# Editing a nanobody against a bacterial 4-fold beta flower domain-containing protein

A methionine, set between a leucine and a glycine in a long loop, marks the site considered here on a bacterial 4-fold beta flower domain-containing protein. The sequence shown may be a single domain of that protein. Every judgement of binding below rests on computed structures and their computed interfaces, with nothing measured.

Target: MSQNQQRIIPLYASNGEAEAFLVFPYLFNRGGEWIGWVTPKRDVYSVMGNYVGYLTDDKRITRKRSEDELKPRLQPPSKPGKIATPASIPLAPLMGDLPHSLVDVLLDEPDRLHTVDSGELREDMD

Starting nanobody: QVQLVETGGGLVQPGGSLRLSCAASGFTLSNSWVGWARQVPGKGLEWVSRISSSGSTAYQDSVKGRFTISRDNAKSTVYLQMNSLKPEDTAVYYCAKAVYEGGRSRALWGQGTQVTVSS

A model of the two together, with the target as the first chain:
Amino acid sequence: MSQNQQRIIPLYASNGEAEAFLVFPYLFNRGGEWIGWVTPKRDVYSVMGNYVGYLTDDKRITRKRSEDELKPRLQPPSKPGKIATPASIPLAPLMGDLPHSLVDVLLDEPDRLHTVDSGELREDMD
Amino acid sequence: QVQLVETGGGLVQPGGSLRLSCAASGFTLSNSWVGWARQVPGKGLEWVSRISSSGSTAYQDSVKGRFTISRDNAKSTVYLQMNSLKPEDTAVYYCAKAVYEGGRSRALWGQGTQVTVSS
């Protein structure tokens, strides 16, 4: 019985599109490939261990515009296997506009979260 | 106080069109995210579309290309143009305003308007 062995949480850009999937501590793209990871304190890091931003309660990834790139690099966890992303993804709940002081990473800086091997096909074939 | 009032629902045949209106009062529409959600029988409440204060729009996959959200700030009104309607679009449609505070968002809802797509 493996139906609940993965708890997959969609993460959204401010436009309401699901752009990442969290299976704590790992973040995956739409193709189920590893693109980053999250600490218990909700800090978000790339697969290379570079700070990306903060995971909000409303399931966005934000970064302070004025404190860009100040956190030190951290050692990433071991690379996880791919996941199967959900076949049906609910539209995010309505989200309030971020203040100007915050950047929406998945909307405005999506390249901060990408696979280790950029030579492979992208998960988004549209 | 903040109020959102939906109108424009009704009975329509498959393939038809409706335009829903959400009249807003008690807040500045041009500074607000506003959206549409629907209560589909047997599926609970789901978001349909939203428009941000900057005019950015988003749509549920099942309505992309058929539904268009727009805003008229002079009339304090948000619209949902629904084309190529299908029976699965049958629902009570609600207008909502979002507020962001400290990493959290919450929605303030209107009363809803019924849309029924049936031959």

Residues are numbered sequentially along each chain, without an antibody numbering scheme. In the starting model, target M95 and its neighbour L94 lie against binder W33 and A98, while the binder's CDR3 reaches across to target D57 and D58. Each candidate is a single edit of the best design so far, the incumbent, and is compared with it.

## S105→T

Binder S105, in CDR3, hydrogen bonds to target D58 and the backbone of G96, and rests against M95. S105→T seems to diminish predicted affinity, so the starting design remains the incumbent. The candidate has no reliably modelled binding mode. Threonine keeps the hydroxyl, which suggests that its added methyl group crowds the site or turns the hydroxyl from its partners.

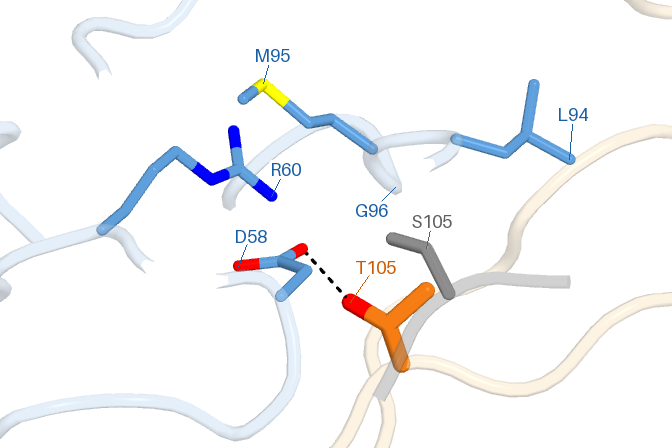
S105→T, with the old side chain in gray, the new one in orange, and target D58, R60, L94, M95 and G96 in blue. Dashes in these pictures mark polar contacts in a single prediction; the discussion ignores those that don't recur across predictions.

## A98→G

The methyl group of binder A98, in CDR3, sits against target L94 and M95. The computed call on A98→G is far better, and this candidate becomes the incumbent. Glycine only grazes target residues L94 to D97, but binder W33 gains a hydrogen bond to the backbone of target S14 and contact with N15. Removing the methyl probably lets the surrounding surfaces settle together.

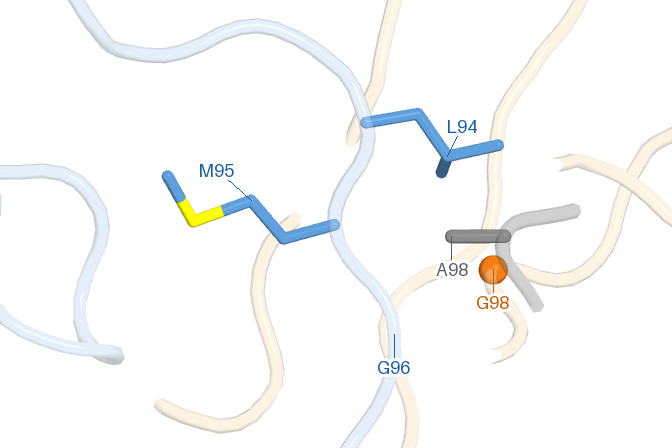
A98→G beside target L94, M95 and G96.

## S32→W

In CDR1, binder S32 hydrogen bonds to target D97. The predicted affinity conferred by S32→W trails that of the incumbent, and serine stays. Tryptophan merely brushes D97, although binder R50 gains contact with target L91. The large ring appears to be a poor substitute for a hydroxyl well placed against a carboxylate.

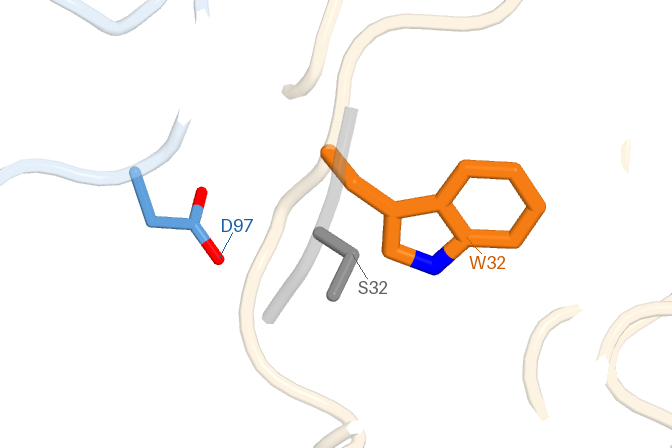
S32→W beside target D97.

## G98→I

Binder G98 lightly touches the target loop from L94 to D97. G98→I seems to diminish modelled affinity sharply and is discarded. No dependable pose emerges, plausibly because a branched side chain needs space that the target loop occupies.

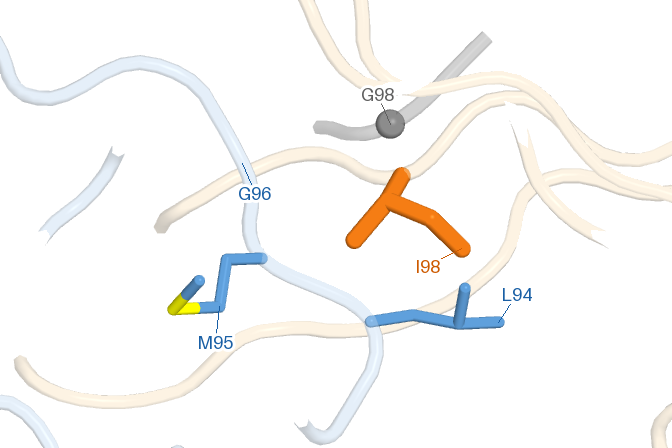
G98→I with target L94, M95 and G96.

## S54→E

Binder S54, in CDR2, lies against target N15. For S54→E, the predicted call is no appreciable difference, and the incumbent stands. Glutamate contacts the same asparagine, so its extra length and charge appear to be accommodated without finding a useful new partner.

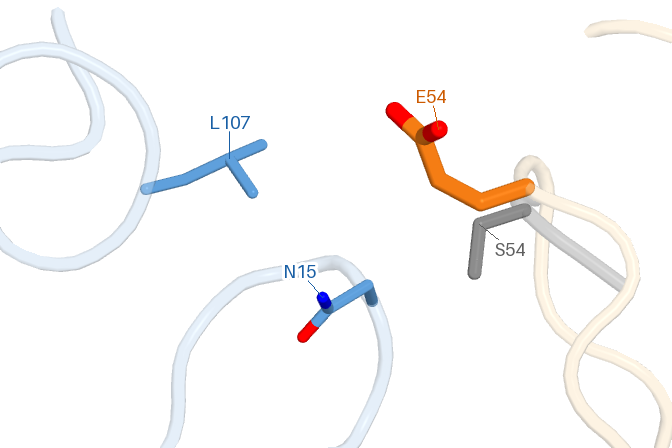
S54→E with target N15 and L107.

## S53→L

Binder S53, also in CDR2, makes only marginal contact with target S14 and D97. The affinity expected from S53→L exceeds that of the incumbent, and the edit is carried forward with A98→G. Leucine settles against target S14, where binder W33 gives up its packing but keeps its hydrogen bond.

Elsewhere, target L91 gains contact with binder W33 and a backbone hydrogen bond with binder R50, and binder S56 hydrogen bonds to target E17. The larger nonpolar side chain may fill a gap and help seat its neighbours.

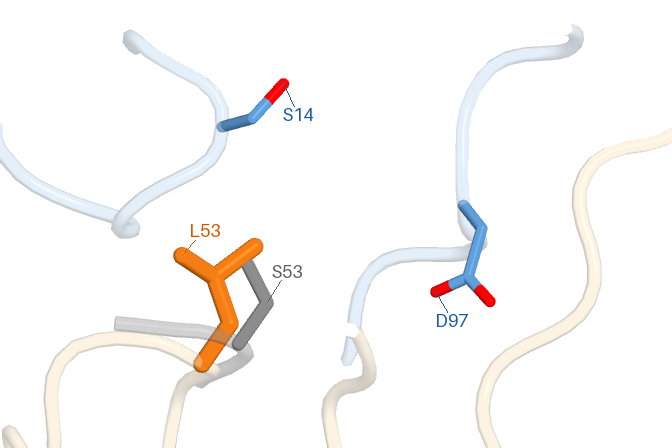
S53→L beside target S14 and D97.

## G98→A

Binder G98 skirts target L94 through D97, and this edit restores the original alanine with L53 now present. G98→A seems to diminish predicted affinity greatly, so glycine is retained. The methyl again presses on target L94 and M95, while binder W33 loses contact with target N15 and L91, and binder R50 loses its bond to the L91 backbone. Closer contact at this one position apparently costs a better fit across the site.

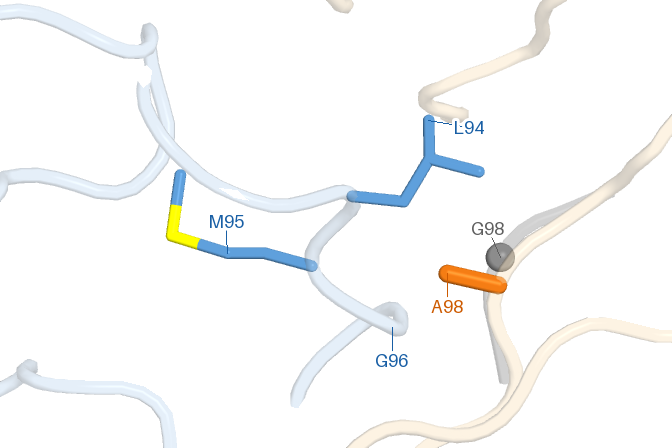
G98→A beside target L94, M95 and G96.

## G103→M

Binder G103, in CDR3, forms backbone-to-backbone hydrogen bonds with target D57 and D58. The computed call on G103→M is far worse, and the edit is dropped. The complex cannot be modelled with confidence. Glycine permits backbone angles that other residues disfavour, and this pairing may require either that freedom or the absence of a side chain.

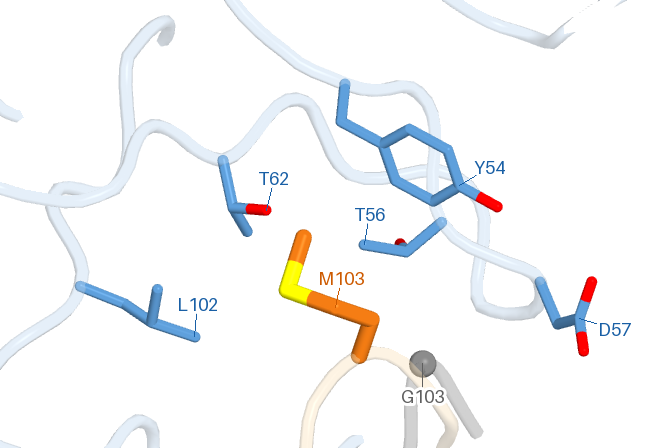
G103→M with target Y54, T56, D57, T62 and L102.

## S52→D

The hydroxyl of binder S52, in CDR2, hydrogen bonds to the backbone of target N15. The predicted affinity conferred by S52→D falls far below that of the incumbent, which is kept. Aspartate touches N15 without the bond, and binder W33 loses its bond to target S14 and its contacts with N15 and L91. A charged carboxylate cannot donate a hydrogen bond as serine does, which may unsettle this patch.

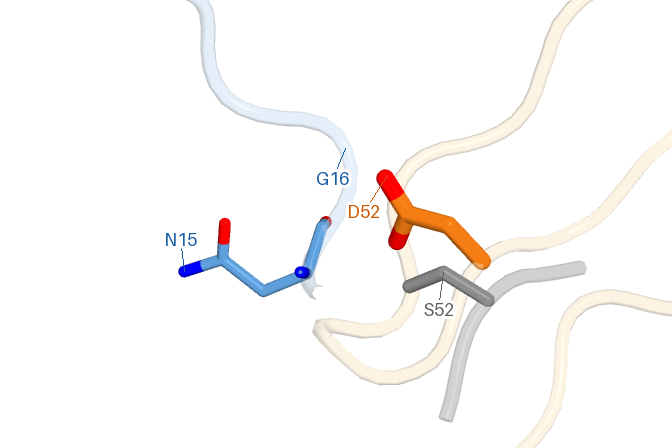
S52→D beside target N15 and G16.

## S32→R

Binder S32 still offers its hydroxyl to target D97. S32→R seems to diminish computed affinity steeply and is not retained. Arginine does form a salt bridge with D97, but binder W33 parts from target N15 and L91, and binder R50 loses its bond to the L91 backbone. As with tryptophan, bulk is the likely difficulty, here outweighing complementary charge.

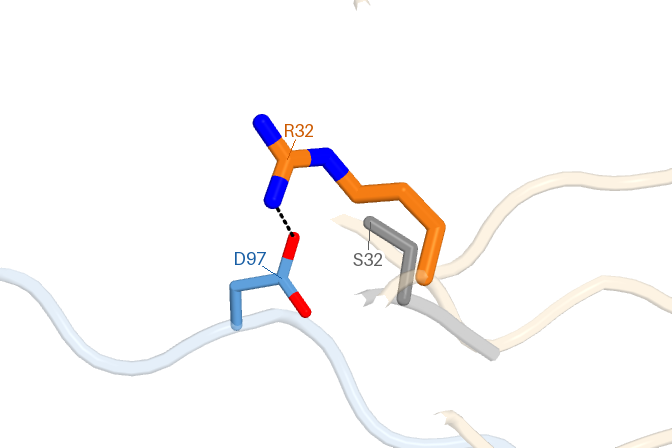
S32→R with target D97.

## G98→F

Binder G98 has only glancing contact with target L94, M95, G96 and D97. For G98→F, the predicted call is far worse, and glycine remains. Modelling yields no convincing placement of the binder. Taken with alanine and isoleucine, phenylalanine suggests that this position lacks room for a side chain, even one that matches the hydrophobic residues opposite.

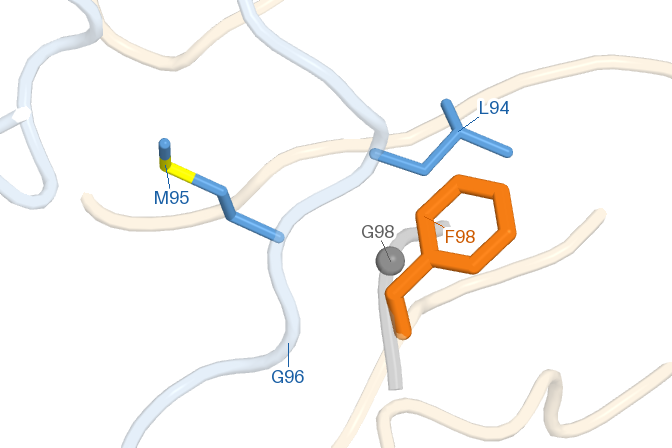
G98→F with target L94, M95 and G96.

## S54→D

In the present incumbent, binder S54 only just reaches target N15. The modelled affinity conferred by S54→D trails that of the incumbent by a wide margin, and serine stays. Aspartate touches N15 just as lightly, yet target L91 loses its contact with binder W33 and its bond with binder R50, and target E17 loses its bond with binder S56.

The local contacts do not explain this. Aspartate holds its charge nearer the backbone than the tolerated glutamate and may disturb CDR2, but glutamate was tried before S53→L, so the comparison is imperfect.

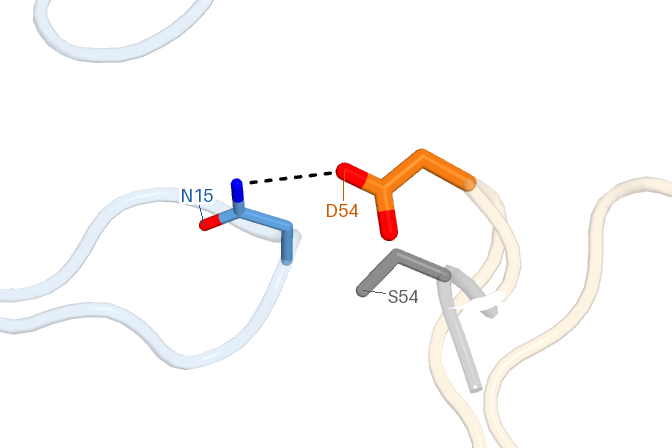
S54→D beside target N15.

## W33→K

Binder W33, in CDR1, hydrogen bonds to the backbone of target S14 and lies against N15, G16, L91, A92, L94 and M95. W33→K seems to diminish predicted affinity severely and is rejected. No trustworthy pose is found. A slender, charged lysine presumably cannot replace a broad ring that bridges two target loops.

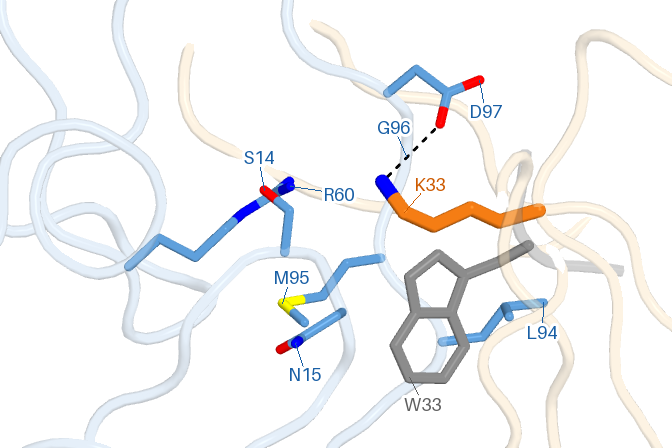
W33→K with target S14, N15, R60 and L94 through D97.

## R106→K

Binder R106, in CDR3, grazes target L94. The computed call on R106→K is far worse, leaving the incumbent unchanged. Lysine makes no consistent target contact. Binder W33 gains packing against target S14 but loses L91 and A92, and binder R50 loses its bond to the L91 backbone. The effect appears indirect, since the contacts at position 106 cannot account for its size.

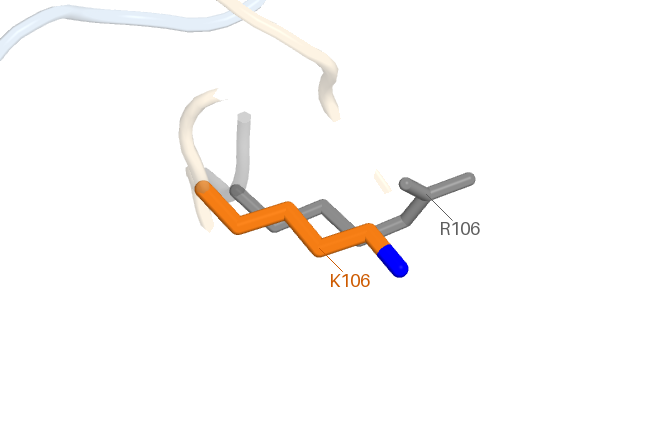
R106→K, with no target residue near enough to be drawn.

## V34→T

Binder V34, in CDR1, has faint contact with target L94. The predicted affinity conferred by V34→T exceeds that of the incumbent, and this candidate takes its place. Threonine touches L94 just as faintly. Binder Y100 gains contact with target D97, while hydrogen bonds from binder S56 to target E17 and from binder S105 to target R60 disappear. A subtle adjustment beside binder W33 is possible, but these mixed changes leave the gain unexplained.

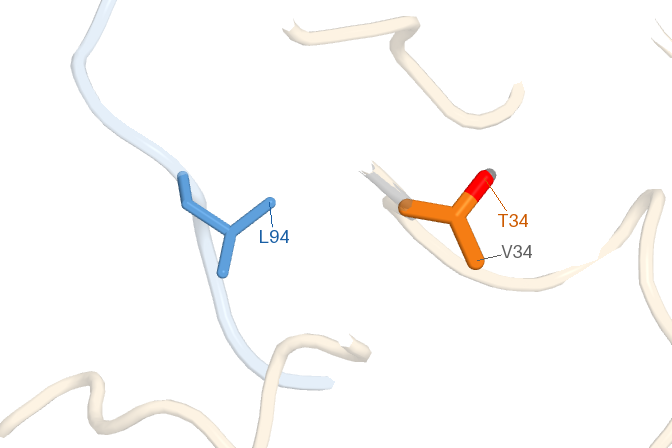
V34→T with target L94.

## R106→L

Binder R106 continues to brush target L94. R106→L seems to leave predicted affinity essentially intact, and the incumbent keeps its arginine. Leucine makes the same light contact, while binder Y100 loses its contact with target D97. Because leucine is tolerated and lysine, in the previous incumbent, is not, positive charge is unlikely to be what matters here.

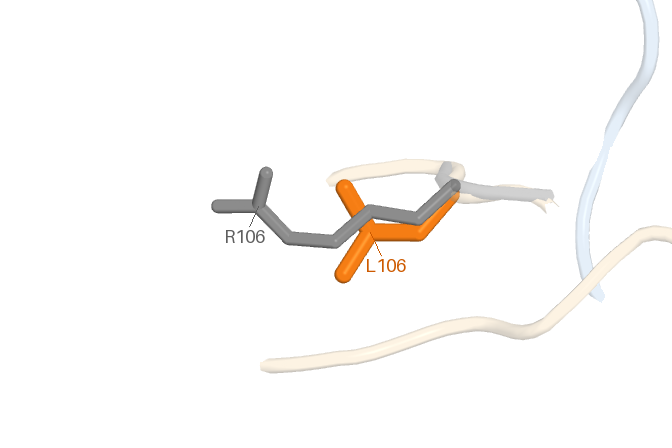
R106→L, with no target residue within drawing distance.

## The design carrying V34→T, S53→L and A98→G

The best design overall combines these three edits. Its interface is modelled with confidence, and it is predicted to bind far better than the starting nanobody.

Final nanobody: QVQLVETGGGLVQPGGSLRLSCAASGFTLSNSWTGWARQVPGKGLEWVSRISLSGSTAYQDSVKGRFTISRDNAKSTVYLQMNSLKPEDTAVYYCAKGVYEGGRSRALWGQGTQVTVSS

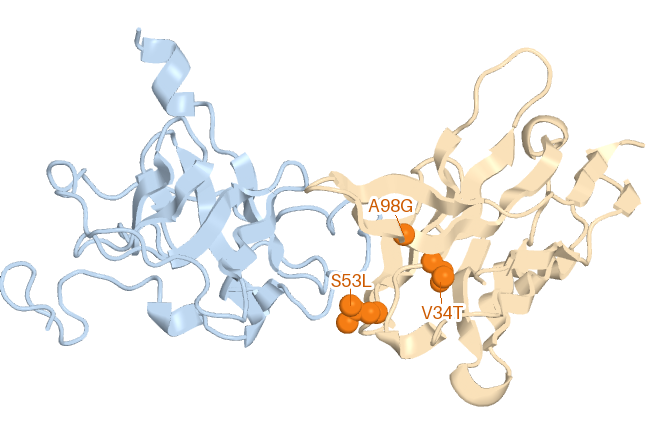
The final complex, with the target in pale blue, the binder in pale orange and the side chains changed by V34→T, S53→L and A98→G as orange spheres.

## What the target wants from a binder

The predictions favor a close fit against the target loop from L91 to P99. Binder W33 supplies the broad aromatic surface that joins this loop to target S14 through G16. Binder W47, R50, K97 and Y100, whose roles no edit tests, add aromatic packing, hydrogen bonds to the target backbone and a salt bridge to target D97. In CDR3, G103 pairs with the backbone of target D57 and D58, and the likewise unedited binder R104 forms a salt bridge with D57.

Around this core, the models prefer small binder residues: glycine at 98 and 103, and hydrogen-bonding serine at 32, 52 and 105. Leucine is favored at 53 and threonine at 34. Positions 54 and 106 accept glutamate and leucine respectively, without gain.

The predictions argue against adding a side chain at 98 or 103, enlarging 32, branching 105, placing aspartate at 52 or 54, or placing lysine at 33 or 106. Even a new salt bridge or hydrophobic contact is disfavored when it comes with a looser fit of binder W33 and R50 against the target.